# Substitutions in a minibinder against a Chitinophagaceae glycolipid-binding protein

The target was a glycolipid-binding protein from Chitinophagaceae, or possibly one domain of it.

Target sequence: MKKKTVVWKGCYSNTTEYMELVRGESIIVRGHITGEEEGKPYYASYILHLNLQWEVQSVSVMMKSDESVELFFEKKPDGWFDKDGKALVTLKDCTDIDISLTPFTNTLPVRRLEMPRGATREITVLYFKLPEGEFYPMQQSYTNIDDRFYKYENIDGGYAAVLELDKDGIVVYYPGRWQRVFP

Starting binder sequence: MKLLSEEAGKRPPLKVKVLEADTKEEAIKKAEEFEEKVKKKDPDIEVEARLYPAGDKWIAQQFLFKKKK

All structures and outcomes described here were computed with a structural model and remain unverified by experiment.

## E20Q/A54G/G55A

Binder E20, in the first strand, formed a salt bridge with target K151. Binder A54, in the second strand, lay against target F149, while loop residue G55 grazed target D146 and F149. With E20Q/A54G/G55A, the binder was predicted to grip the target far worse. No reliable placement emerged. Losing both a charge pair and a methyl contact may have contributed.

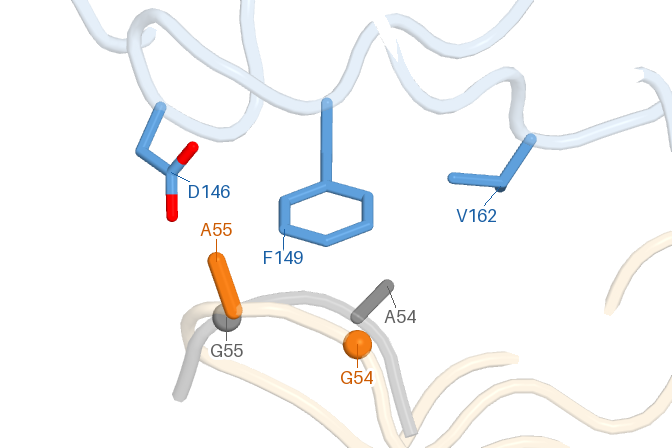
A54G/G55A overlaid on the earlier pose near target D146, F149 and V162, with old side chains gray, new ones orange and target residues blue. Throughout, dashed lines are the polar contacts of just the one model drawn; the text counts only contacts that most of the models share.

## Q61L

In the binder's third strand, Q61 hydrogen-bonded to the backbone of target A160 and rested on A161. When Q61L was introduced, the predicted result was a large impairment of binding. The model could not position the variant with confidence. Leucine is similar in size but lacks the amide, suggesting that the hydrogen bond mattered.

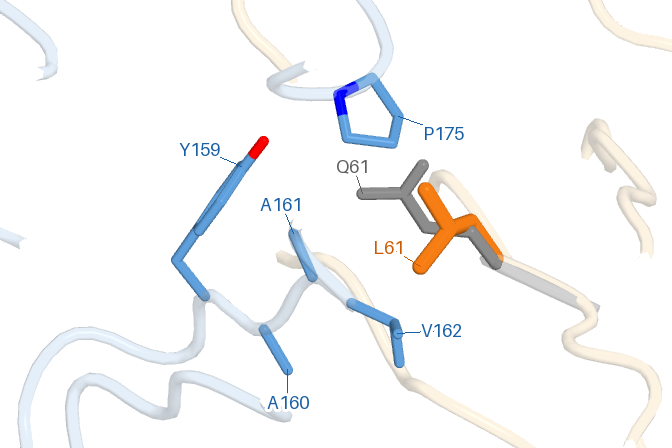
Q61L overlaid on the earlier pose near target A160 and A161.

## S5N/T23S/Y52R

Binder loop residues S5 and T23 had no consistent target contacts, whereas Y52, in the second strand, hydrogen-bonded to the backbone of target V162 and packed against V162 and P175. S5N/T23S/Y52R was evaluated for binding, and the prediction was strongly unfavorable. The complex became uncertain. Placing a charge against nonpolar residues was a plausible cause, although Y52R was not isolated.

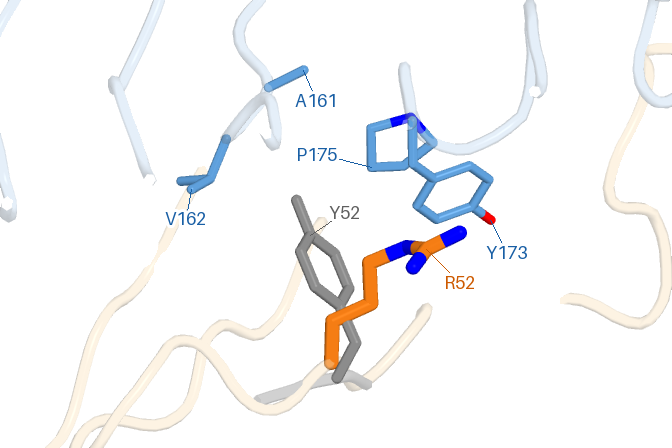
Y52R overlaid on the earlier pose near target V162 and P175.

## Y52I

The next variant changed only binder Y52, the partner of target V162 and P175. Applied to the starting design, Y52I was predicted to be highly detrimental to binding. It yielded no dependable pose. Hydrophobicity alone appeared insufficient, probably because isoleucine lacks tyrosine's reach, flat ring and hydroxyl.

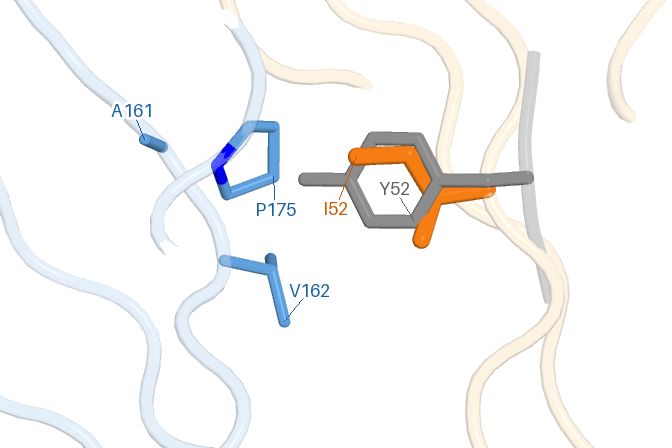
Y52I overlaid on the earlier pose near target V162 and P175.

## I59E

Binder I59, in the third strand, packed against target V162. With I59E, the modelled grip was far weaker. The binder's location was unresolved. A carboxylate pressed against valine would probably shed water without gaining a polar partner.

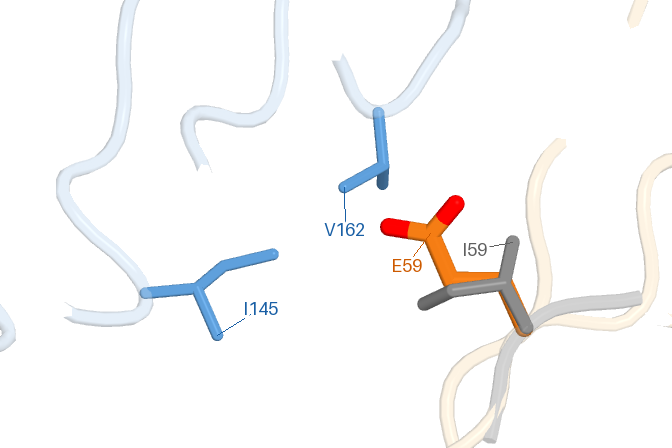
I59E overlaid on the earlier pose near target I145 and V162.

## E6D/K10P/G55R

E6 and K10, in the binder's first helix, both leaned on target Y12, and binder G55 brushed target D146 and F149. Introducing E6D/K10P/G55R was expected to impair binding severely. No convincing complex formed. Proline may have disrupted the helix, or arginine crowded the loop, but these effects could not be separated.

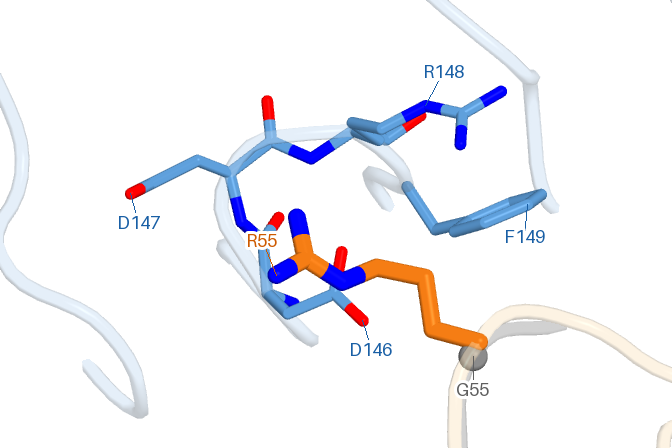
G55R overlaid on the earlier pose near target D146 and F149.

## V18M/A54Y/G55L

Binder V18, in the first strand, contacted target K151, A160 and A161, while binder A54 and G55 lay beside target F149. For V18M/A54Y/G55L, the binding prediction was very unfavorable. The model did not settle on an arrangement. All three substitutions added bulk, which a closely fitted interface may not have accommodated.

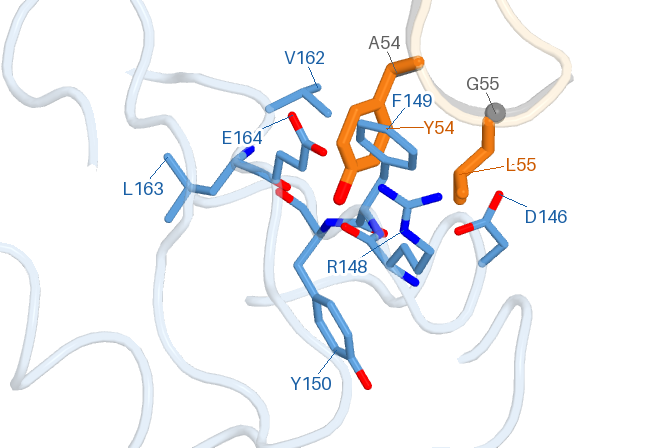
A54Y/G55L overlaid on the earlier pose near target D146, F149 and V162.

## D56K

Binder loop residue D56 made only glancing contact with target D146. Applied to the starting design, D56K was predicted to benefit binding, and the variant became the best design so far. The lysine was just as peripheral, so contacts did not explain the gain. Reversing the charge may have relieved repulsion from the target's aspartate.

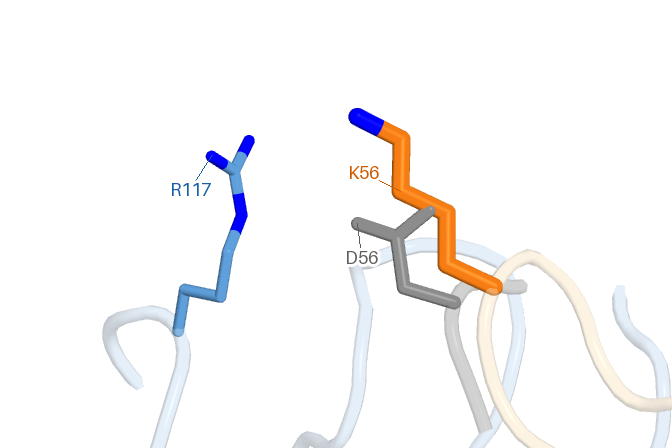
D56K shown with target R117.

## E20L/A54I/G55K

Binder E20 still paired with target K151, A54 rested on target F149, and G55 skirted target D146 and F149. With E20L/A54I/G55K, the binder was predicted to hold the target far less well than the D56K design. Its placement was unreliable. Removal of the salt bridge and crowding near F149 were both possible causes.

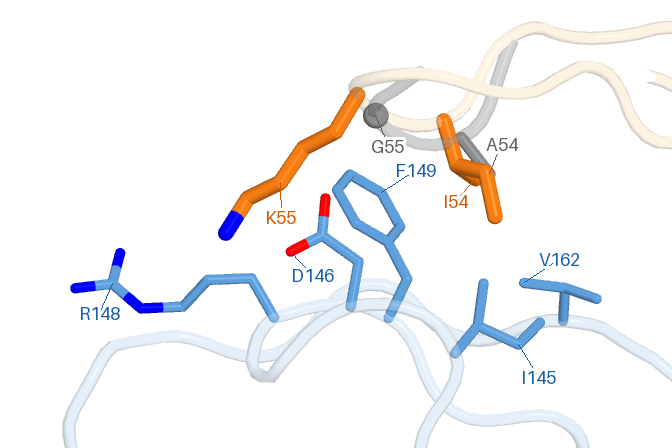
A54I/G55K overlaid on the earlier pose near target D146 and F149.

## E6R/R50K

Binder E6 lay against target Y12, and R50, in the binder's second strand, against target P175. When E6R/R50K was added to the D56K design, predicted binding improved, and both substitutions were carried forward. Binder R6 hydrogen-bonded to the backbone of target C11. Binder K50 kept the P175 contact and hydrogen-bonded to target Y12 and Y173, while binder L4 gained packing on Y12. Together, these contacts probably secured the target's loops more firmly, though neither substitution could be credited alone.

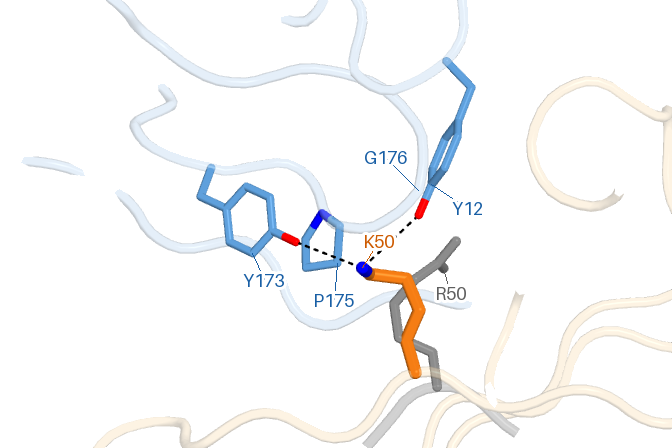
R50K beside target Y12, Y173 and P175.

## L4F/K10R/V16A

Binder L4, in the opening loop, and K10 both touched target Y12. Binder V16, in the first strand, made backbone-to-backbone hydrogen bonds with target G158 and A160 and packed against Y159. L4F/K10R/V16A was evaluated against the best design so far, and the predicted effect on binding was strongly unfavorable.

Binder R10 and A16 retained their predecessors' contacts, but F4 had no stable partner. Target P175 lost binder K50 and met Q61 and F63 instead, and Q61 gained a hydrogen bond to the backbone of target V162. Poorer packing at Y12 and Y159 may have outweighed these additions.

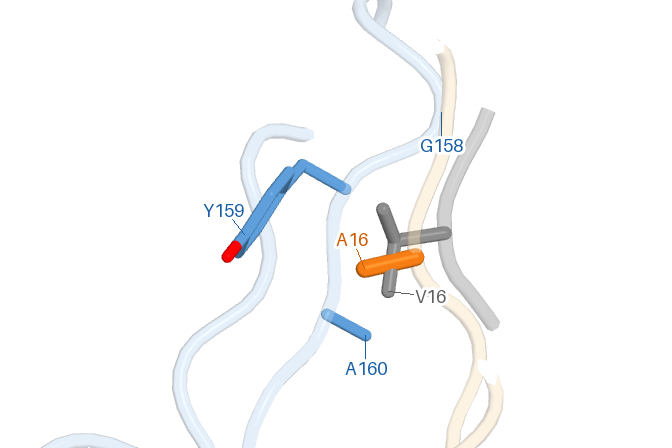
V16A beside target G158, Y159 and A160.

## G9L/Q61R/F63A

Binder G9, in the first helix, grazed target Y12. In the binder's third strand, Q61 engaged target A160 and A161, and F63 lightly touched target Y159 and G176. Applied to the best design so far, G9L/Q61R/F63A was predicted to harm binding greatly. No trustworthy pose was found. Losing the glutamine may have sufficed, given Q61L, but the other substitutions could also have contributed.

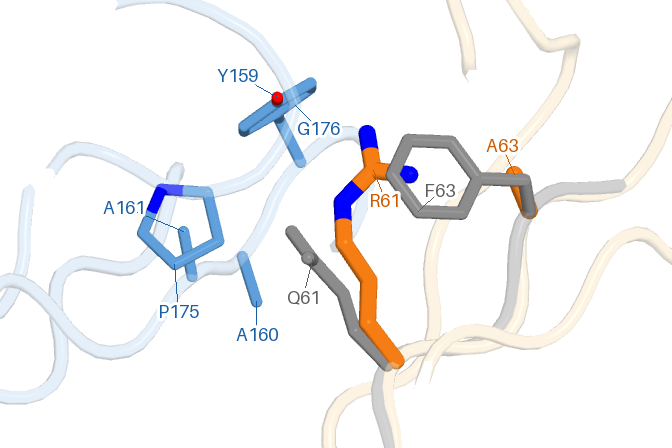
Q61R/F63A overlaid on the earlier pose near target Y159, A160, A161 and G176.

## V16A/K50R/K57E

Binder V16 paired with the target's G158–A160 strand, K50 contacted target Y12, Y173 and P175, and K57, in the third strand, brushed target I145. With V16A/K50R/K57E, the expected grip was much poorer. The binding geometry was uncertain. V16A had now appeared in two heavily impaired variants, hinting that valine's bulk was useful, although it was never tested alone.

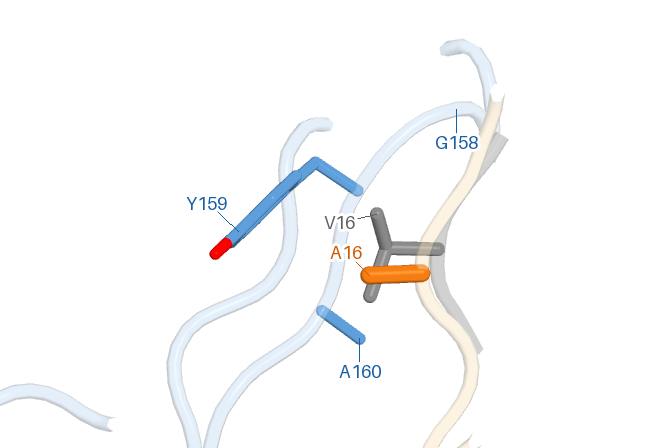
V16A shown with target G158, Y159 and A160.

## S5L/L14G/K15T

Binder S5 lay at the fringe of target Y12. In the binder's first strand, L14 grazed target G158, and K15 packed against target G157 and G158. Introducing S5L/L14G/K15T led to a large predicted impairment of binding. The variant could not be placed confidently. A flexible glycine and a shorter neighbor may have loosened this end of the strand pairing.

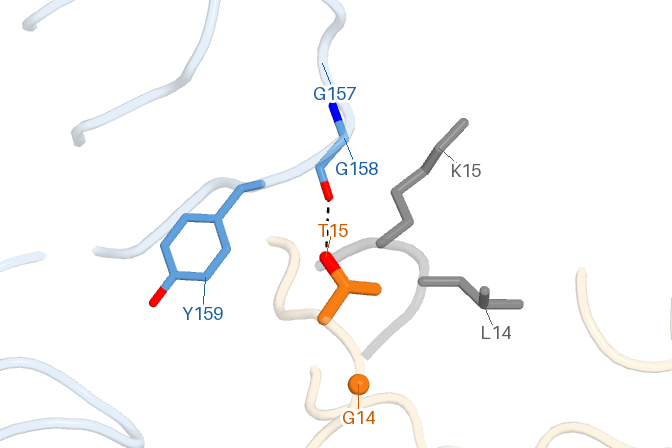
L14G/K15T shown with target G157, G158 and Y159.

## M1L/F34Y/K50L

Neither binder M1 nor F34, in the second helix, touched the target consistently. Binder K50 hydrogen-bonded to target Y12 and Y173 and rested on P175. M1L/F34Y/K50L received a favorable binding prediction, and all three substitutions joined the best design so far.

Binder L1 and Y34 remained outside the interface, while L50 kept only the P175 packing. The lysine's hydrogen bonds were therefore dispensable in this variant. Leucine may have suited the nonpolar proline ring better, although indirect effects of the other substitutions could not be excluded.

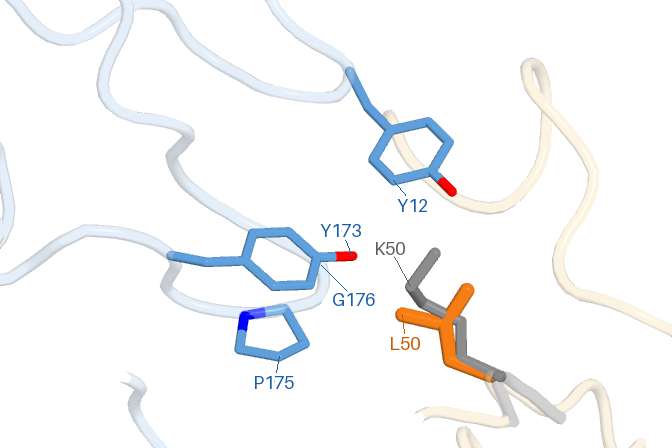
K50L beside target Y12, Y173 and P175.

## V16L/I59W

Binder V16 was hydrogen-bonded through its backbone to target G158 and A160 and packed on Y159, while binder I59 covered target V162. Applied to the best design so far, V16L/I59W was predicted to be very detrimental to binding.

The pose shifted. Binder L16 kept Y159 and A160 but lost the G158 bond, and W59 contacted target I145 as well as V162. Binder R6 left target C11 for a salt bridge with E164 and packing on Y173, while binder P12 replaced L4 and K10 against target Y12. The larger side chains probably pushed the binder out of a better fit.

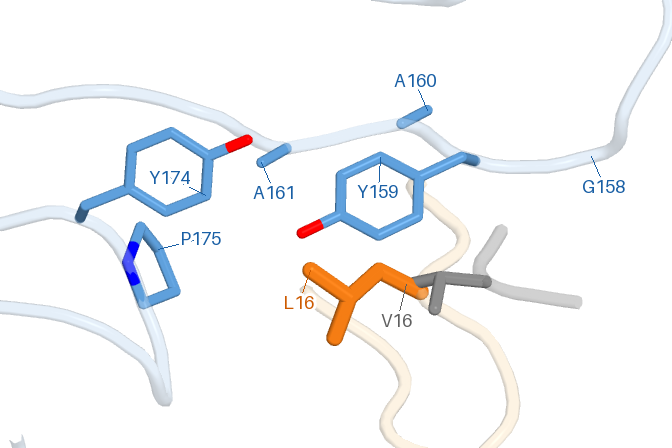
V16L beside target G158, Y159 and A160.

## G9S

Binder G9 only skimmed target Y12. With G9S, the binder was predicted to grip the target worse. Binder S9 and R6 now packed against Y12, but K10 lost that contact and R6 lost its hydrogen bond to target C11. Even a small side chain apparently disturbed the seating of the helix.

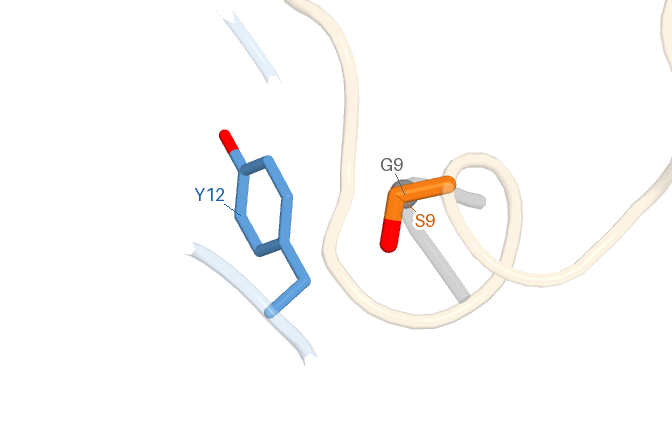
G9S beside target Y12.

## E20D

Binder E20 formed the salt bridge with target K151. When E20D was introduced, predicted binding was essentially unchanged, and the substitution was not retained. The shorter aspartate made no persistent target contact. The bridge thus appeared dispensable, at least with an acidic residue in place, so its loss was a doubtful explanation for the earlier variants containing E20Q or E20L.

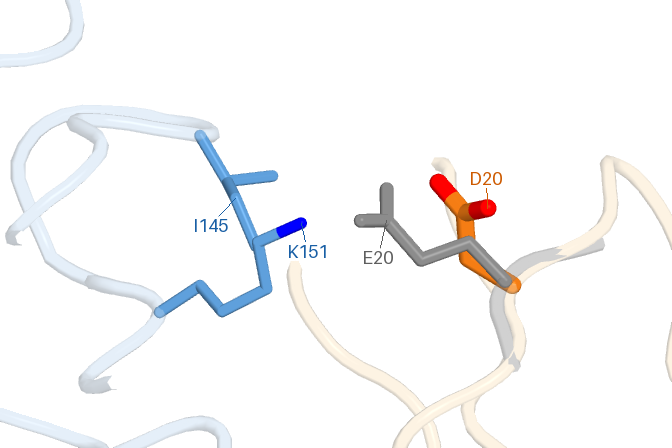
E20D shown with target I145 and K151.

## The final design and the target's preferences

The best design overall carried M1L/E6R/F34Y/R50L/D56K. It was predicted to bind far better than the starting design, and its interface was modelled with confidence.

Final binder sequence: LKLLSREAGKRPPLKVKVLEADTKEEAIKKAEEYEEKVKKKDPDIEVEALLYPAGKKWIAQQFLFKKKK

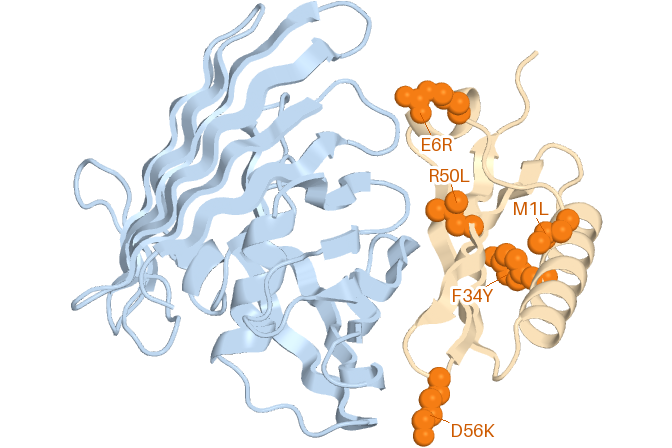
The final complex, with the target pale blue, the binder pale orange and the side chains changed from the start as orange spheres.

The predictions favored a binder that paired its backbone with target G158 and A160 and laid compact side chains along target Y159–V162, as binder V16, V18 and I59 did, with K15 against target G158. Single substitutions supported tyrosine at binder position 52 and glutamine at 61, both hydrogen-bonding to the target backbone, and a nonpolar residue at 59.

Around this core, the favored design placed binder L50 on target P175, L4 and K10 on target Y12, and R6 within reach of the C11 backbone. Glycine was preferred to serine at binder position 9, and lysine to aspartate at 56, while position 20 accepted either acid. Binder A54 and G55, beside target F149, seemed best left alone, although they were only ever changed in combinations. Overall, the predictions argued against placing charge on target V162, removing the side-chain hydrogen bonds to the target's strand, and adding bulk where the surfaces already fitted.